# Nanobody designs against a Mycolicibacter sigma factor-like helix-turn-helix DNA-binding protein

Target sequence: MTTDDQARLRFDSASSALHRDLTPNRTTVAAALAQLSAEHRTLLHRAYYYGWSTEQIAVDLEIAEGSVKTQLHYALRTLQQTLRDMGPVP

Starting nanobody, numbered sequentially along the chain: QVQLQESGGGLEQPGGSLRLSCATSGVTSGINVMGWYRQAPGKQRELVATFLFLDLIAYADFVEGRFTISRDNAKNTVYLQMNGLRPEDTAVYYCHARKYDPRTREFYDYWGQGTQVTVSS

This is the structural model for those sequences.
């Protein structure tokens, strides 16, 4: 995925919340993302909304790629744990 | 490892509709992005619509509410309902999936072979 693709990507969850088609799962993921630190949200945003590789993220944030991989691992683990704690299954 | 197979493309009139399907097979654990890109002749591949983290939906601005992405989790299939088709929607449409492997801490991107959508002028 290129930088131009990222520039055209519209994040639909917040701006499209008025759709009657929103599901509880969509709301839950948005809420879980909002609970992450700003640093973790930035990493997930670059990796999943921009679709960047860990190398591209490392260049953007001016840190070692290994540090990006470590921080992204923890960001994803935290998101997964938050979703489990908030999920519809008791 | 992961195989993506698109179907549902074809020729339509302006204002017409098509429904694309993408079936996923193989080792699908770790896939948390799945959606659609398109590529018109002479242009770069661009995002159309995608699921992120299996629950969030992102649409490109040019979709303008005309396309809807949906899924059938039991069949590992993602759909793109395309309404209000325009000649500029003419492109090859590709299914895309992204997997994260926490062991290697790497992303893996998978692409289908593409399905042609042609909207006559």

All structures and binding effects described here were computed, not measured.

## 1. Positions 98 and 107

The first step changed R to E at position 98 and F to N at position 107, both in the binder's CDR3. R98 had hydrogen-bonded to the backbone of target A47, G51 and W52, while F107 lay against target A47, Y48, T54 and L72.

The variant ranked lower, so the starting design remained the reference, the best design so far. No reliable pose emerged. Glutamate cannot donate hydrogen bonds as arginine does, and asparagine is a poor match for a largely nonpolar patch, so either substitution could have been responsible.

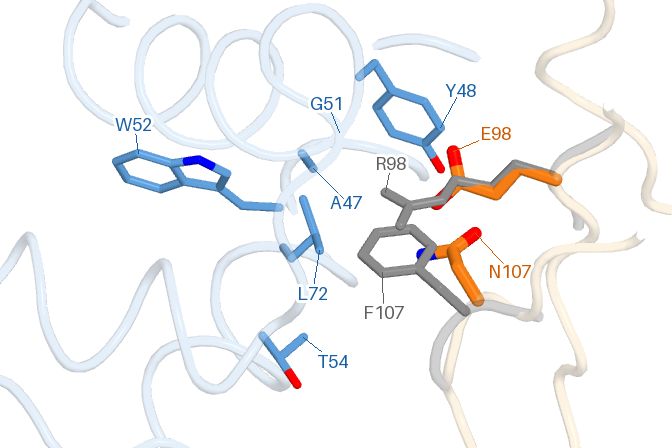
Binder R to E at position 98 and F to N at position 107, overlaid on the earlier pose near target A47, Y48 and L72, with old side chains gray, new ones orange and target residues blue. Here and below, any dashes link polar atoms that lie close in one sampled model; only those that persist from model to model count as bonds in the text.

## 2. Positions 53, 56 and 106

This step made F to Y at position 53 and L to A at position 56 in CDR2, plus E to D at position 106 in CDR3. F53 had touched target Y48 and L79, L56 had touched target F11, R26 and V29, and E106 had formed a salt bridge with target K69.

Together the substitutions were predicted to be harmless, and the reference was kept. In a shifted pose, Y53 retained both contacts and added target L76, while A56 lost contact. D106 preserved the salt bridge and hydrogen-bonded to target T54, but sat near the like-charged target E65. Gains and losses may have cancelled.

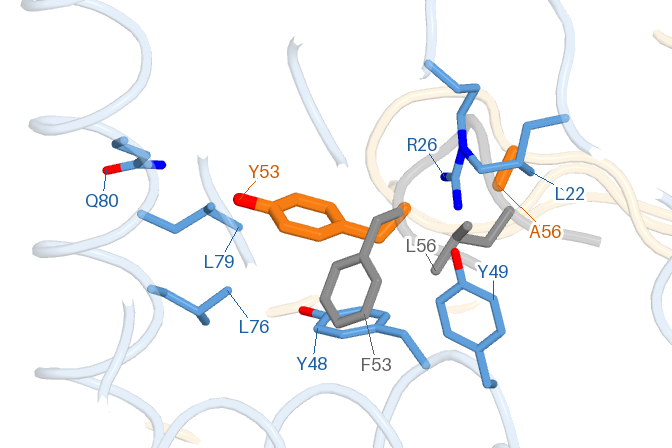
Binder F to Y at position 53 and L to A at position 56, with target R26, Y48, L76 and L79.

## 3. Positions 32 and 58

The substitutions were N to H at position 32 in CDR1 and A to G at position 58 in CDR2. N32 had rested on target Y48 and hydrogen-bonded to it, and A58 had touched target L9.

Predicted binding was stronger, and this variant became the reference. The pose shifted, with H32 keeping the hydrogen bond and also reaching target L76. G58 made no lasting contact, and binder R98 gained one with target Y48. Histidine's ring plausibly added packing surface while preserving the polar interaction, though its effect was not isolated.

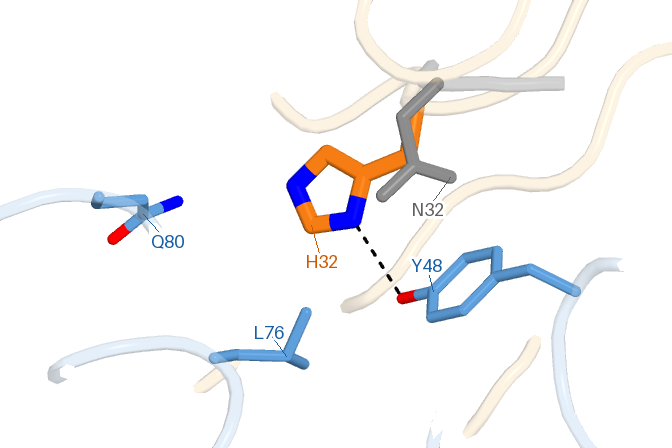
Binder N to H at position 32, with target Y48, L76 and Q80.

## 4. Positions 59 and 106

Y to W at position 59 in CDR2 was paired with E to L at position 106. In the reference, Y59 had no consistent contact with the target, and E106 formed the salt bridge to target K69.

By the model, the variant was far less likely to bind, and it was dropped. Its placement was uncertain. Leucine cannot pair with lysine's charge as glutamate and aspartate did, although the bulk of tryptophan may also have interfered.

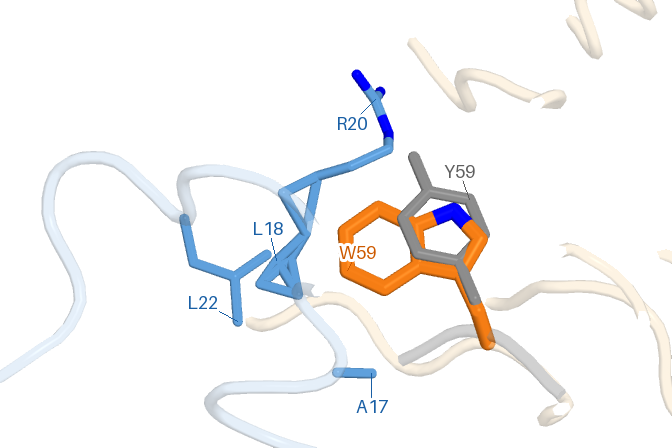
Binder Y to W at position 59, overlaid on the earlier pose near target A17, L18, R20 and L22.

## 5. Positions 33, 58 and 107

This step combined V to A at position 33 in CDR1, G to A at position 58 and F to L at position 107. V33 had touched target Y48, G58 had been free of regular contacts, and F107 had covered target A47, Y48, T54 and L72.

Predicted affinity increased, and all three substitutions entered the reference. A33 lost its contact, the restored A58 met target Y49, and L107 kept only target L72. As the pose shifted, binder L54 reached target L79 and L83. Smaller side chains at 33 and 107 may have let CDR2 settle against this hydrophobic surface.

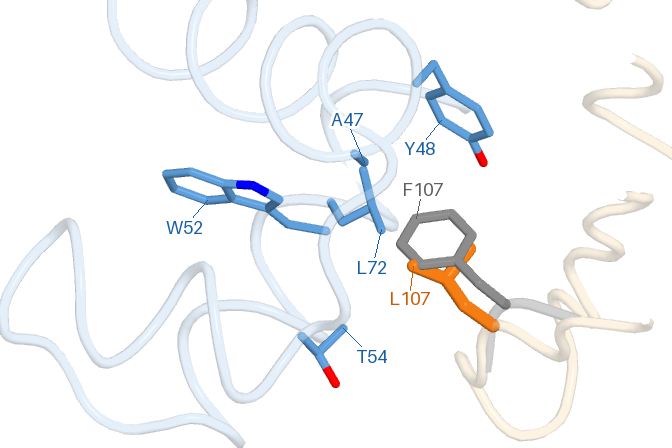
Binder F to L at position 107, with target A47, Y48, T54 and L72.

## 6. Positions 32 and 107

H to N at position 32 came with L to N at position 107. H32 had hydrogen-bonded to target Y48 and touched target L76, and L107 had leaned on target L72.

The variant ranked far lower and was set aside. The model could not place it with confidence. Since the starting design had docked with N32, the likelier cause was the polar N107 facing a leucine, though both changes may have counted.

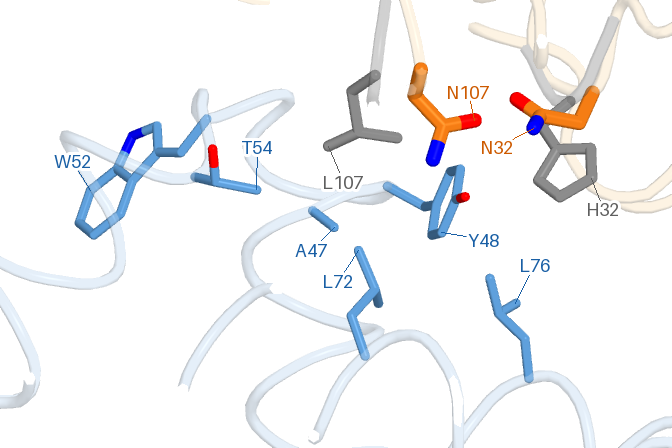
Binder L to N at position 107 and H to N at position 32, overlaid on the earlier pose near target Y48, L72 and L76.

## 7. Positions 53 and 55

Within CDR2, the step made F to V at position 53 and D to S at position 55. F53 had spanned target Y48, L76 and L79, whereas D55 only grazed target T23 and N25.

Predicted binding was much weaker, and the reference stood. V53 merely brushed target L76, S55 met target Q6, and the shifted binder lost the contacts of L54 with target L79 and A58 with target Y49. Valine was probably too short to fill the space that an aromatic ring had occupied.

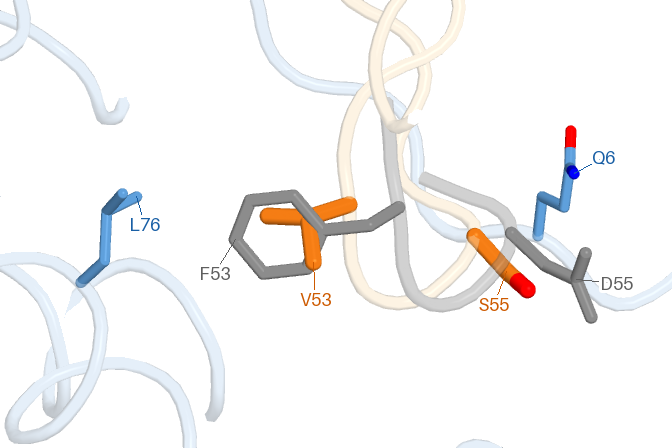
Binder D to S at position 55 and F to V at position 53, with the old binder overlaid on the new pose near target Q6 and L76.

## 8. Positions 98 and 107

Here the substitutions were R to K at position 98 and L to G at position 107. R98 had made its backbone hydrogen bonds to target A47, G51 and W52, and L107 had touched target L72.

The pair was predicted to be very harmful and was not kept. The binder adopted a different pose, in which K98 touched target Y48 without those hydrogen bonds and G107 had no stable contact. Positive charge alone apparently could not replace arginine's several hydrogen-bond donors, but the loss of the leucine confounded the comparison.

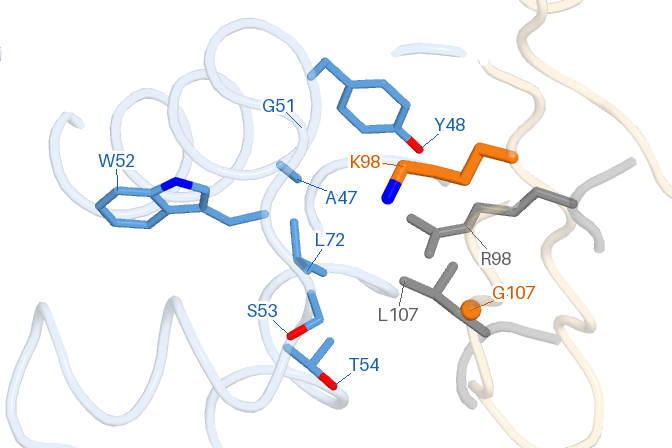
Binder R to K at position 98 and L to G at position 107, with target A47, G51, W52 and L72.

## 9. Positions 32, 58 and 102

The step joined H to N at position 32, A to G at position 58 and P to R at position 102 in CDR3. H32 had contacted target Y48 and L76, A58 had contacted target Y49, and P102 had skimmed target H73.

Predicted affinity decreased sharply, leaving the reference unchanged. In a shifted pose, N32 still hydrogen-bonded to target Y48 but no longer reached L76. G58 lost target Y49, and R102 made only glancing contact with target H73 and Q80. Reduced packing may have combined with a looser CDR3 once proline was gone.

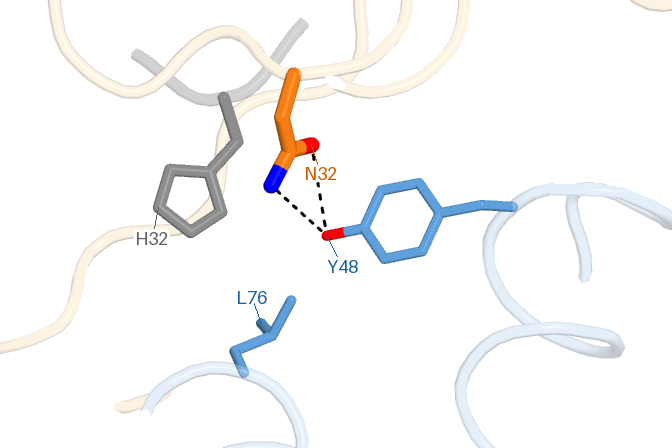
Binder H to N at position 32, with target Y48 and L76.

## 10. Positions 52 and 98

L to I at position 52 in CDR2 accompanied R to D at position 98. L52 had lain against target Y48, and R98 had bonded to the backbone of target A47, G51 and W52.

This variant ranked far below the reference and was discarded. It had no dependable pose. Aspartate was the stronger suspect, since a short, negative side chain would be expected to repel the backbone carbonyls that arginine can bind.

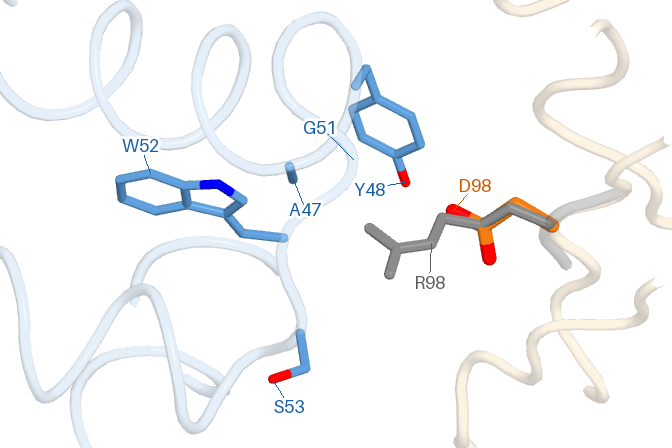
Binder R to D at position 98, overlaid on the earlier pose near target A47, G51 and W52.

## 11. Positions 56 and 100

The substitutions were L to M at position 56 and Y to R at position 100 in CDR3. L56 had touched target V29, and Y100 had touched target L76.

The model rated binding far less likely, so neither was carried forward. The binder docked differently, with M56 against target L79, Q80 and L83 and R100 without a lasting partner. Trading an aromatic ring for a charge beside a target leucine may have destabilized the earlier arrangement.

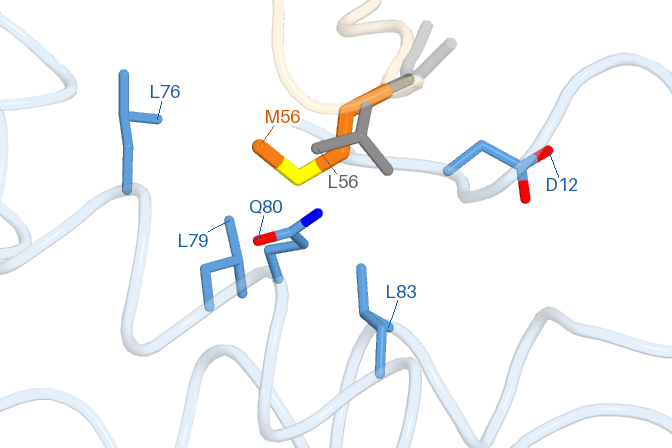
Binder L to M at position 56, with the old binder overlaid on the new pose near target L79, Q80 and L83.

## 12. Positions 32, 53 and 55

This step made H to V at position 32, F to I at position 53 and D to L at position 55. H32 and F53 had both contacted target Y48 and L76, with F53 also reaching L79. D55 had lightly touched target T23 and N25.

Predicted binding was far weaker, and the reference was retained. No trustworthy pose was found. Removing two rings and a hydrogen bond around target Y48 offered a plausible explanation, and the effect of L55 could not be separated from it.

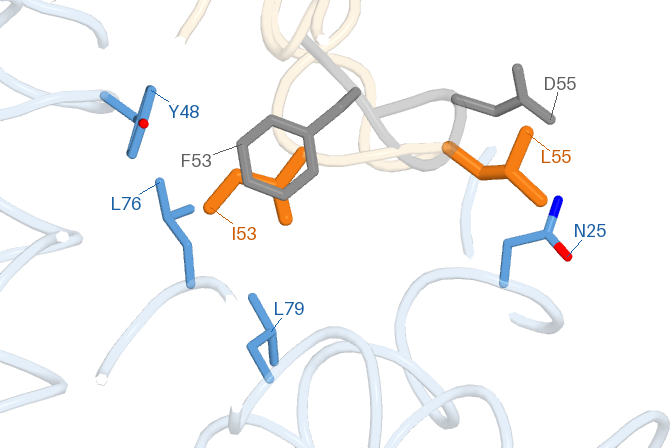
Binder F to I at position 53 and D to L at position 55, with target N25, Y48, L76 and L79.

## 13. Positions 52 and 56

The step introduced L to F at position 52 and L to F at position 56. These leucines had contacted target Y48 and V29, respectively.

Predicted affinity decreased, and the leucines stayed. F52 touched target Y48 and Y49, and F56 spread over target R26, V29, A30 and L33. The pose shifted, taking binder L54 off target L79 and L83. The larger rings may have fitted less well, but the contacts did not clearly explain the result.

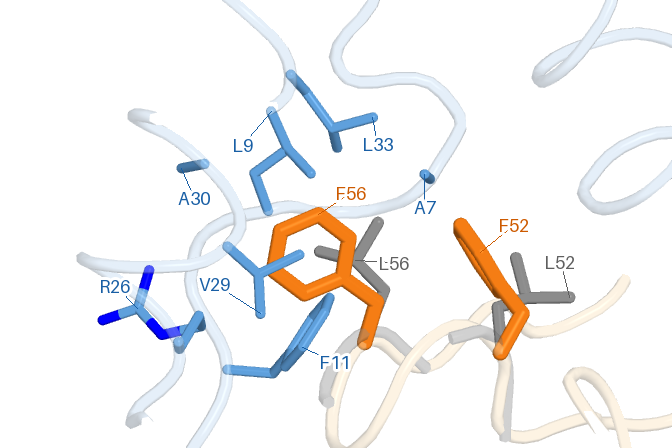
Binder L to F at positions 56 and 52, with the old binder overlaid on the new pose near target R26, V29, A30 and L33.

## 14. Positions 50, 54 and 56

CDR2 received T to K at position 50, L to G at position 54 and L to R at position 56. T50 had grazed target Y48, L54 had touched target V29, L79 and L83, and L56 had touched target V29.

The combination was predicted to be strongly harmful and was rejected. The model settled on no credible pose. Removing two leucines and adding two positive charges probably suited this hydrophobic surface poorly.

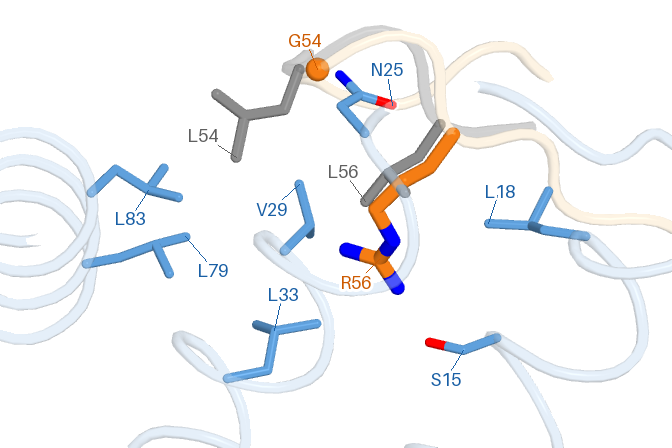
Binder L to R at position 56 and L to G at position 54, overlaid on the earlier pose near target V29, L79 and L83.

## 15. Positions 52 and 55

L to I at position 52 was paired with D to V at position 55. L52 had touched target Y48, while D55 had only brushed target T23 and N25.

The variant ranked higher and became the reference. I52 contacted target Y48 and Y49, and V55 nestled against target N25, R26 and V29. The shifted pose brought binder L107 onto target Y48, while binder L54 left target L79 and L83. Replacing a weakly engaged charge with a compact hydrophobic group plausibly helped, though neither substitution was tested alone. The presence of I52 here also pointed to D98 as the problem in step 10.

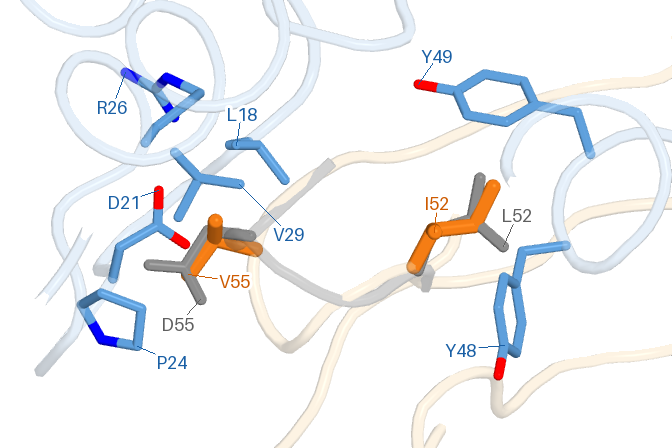
Binder D to V at position 55 and L to I at position 52, with the old binder overlaid on the new pose near target R26, V29, Y48 and Y49.

## 16. Positions 57 and 100

The substitutions were I to L at position 57 in CDR2 and Y to L at position 100. I57 had marginal contact with target D12, and Y100 lay across target L72 and L76.

Predicted binding became much weaker, and the reference held. L57 had no persistent contact, and L100 kept only target L76. With the pose shifted, binder A58 lost target Y49 and binder L107 lost target Y48. Together with step 11, this suggested that position 100 benefited from tyrosine's broad ring.

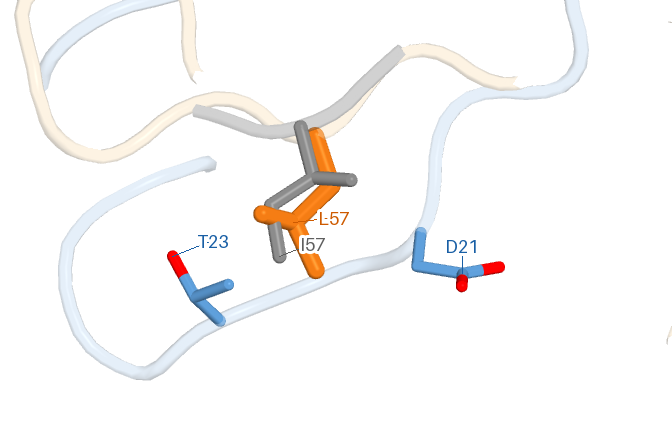
Binder I to L at position 57, with the old binder overlaid on the new pose near target D21 and T23.

## 17. Positions 54 and 55

This step made L to V at position 54 and V to R at position 55. L54 had only skimmed target T23, while V55 had contacted target N25, R26 and V29.

By the model, the variant was less likely to bind, and it was not adopted. In a shifted pose, V54 had no regular contact and R55 kept only target N25. A long, positive side chain was probably ill suited to the spot beside target R26 and V29.

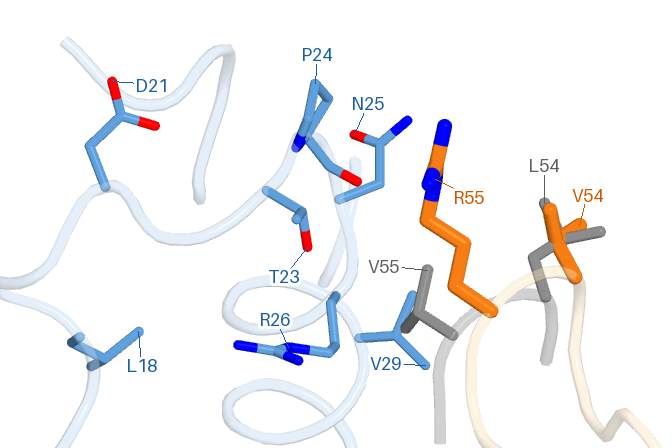
Binder V to R at position 55 and L to V at position 54, with target N25, R26 and V29.

## The best design and what the target favored

The best design came from step 15 and ranked far higher than the start, with a confidently predicted interface. It carried N to H at position 32, V to A at position 33, L to I at position 52, D to V at position 55 and F to L at position 107.

Final sequence: QVQLQESGGGLEQPGGSLRLSCATSGVTSGIHAMGWYRQAPGKQRELVATFIFLVLIAYADFVEGRFTISRDNAKNTVYLQMNGLRPEDTAVYYCHARKYDPRTRELYDYWGQGTQVTVSS

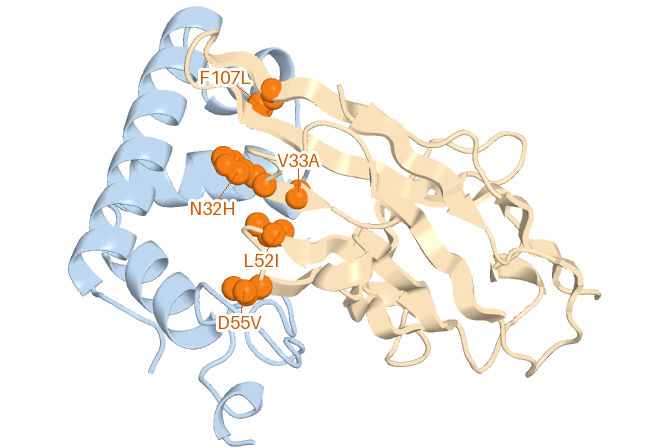
The whole final complex, with the target pale blue, the binder pale orange and side chains that differ from the start as orange spheres.

The predictions favored a binder gathered around target Y48 and the hydrophobic surface of target L72, L76 and L79. On the binder, this meant histidine at 32 for a hydrogen bond plus packing, aromatic rings at 53 and 100, and a hydrophobic side chain at 107. Compact nonpolar residues suited the rest of CDR2, with binder I52 and A58 against target Y49, and binder V55 and L56 against target V29. The favored polar anchors were arginine at 98, bonded to the backbone of target A47, G51 and W52, and an acidic residue at 106, paired with target K69.

The predictions disfavored designs that replaced binder R98, removed the ring at 53 or 100, or put asparagine or glycine at 107. Designs with added positive charge in CDR2, or phenylalanine at both 52 and 56, also ranked lower. Because every step combined substitutions, these preferences remained inferences from groups of changes.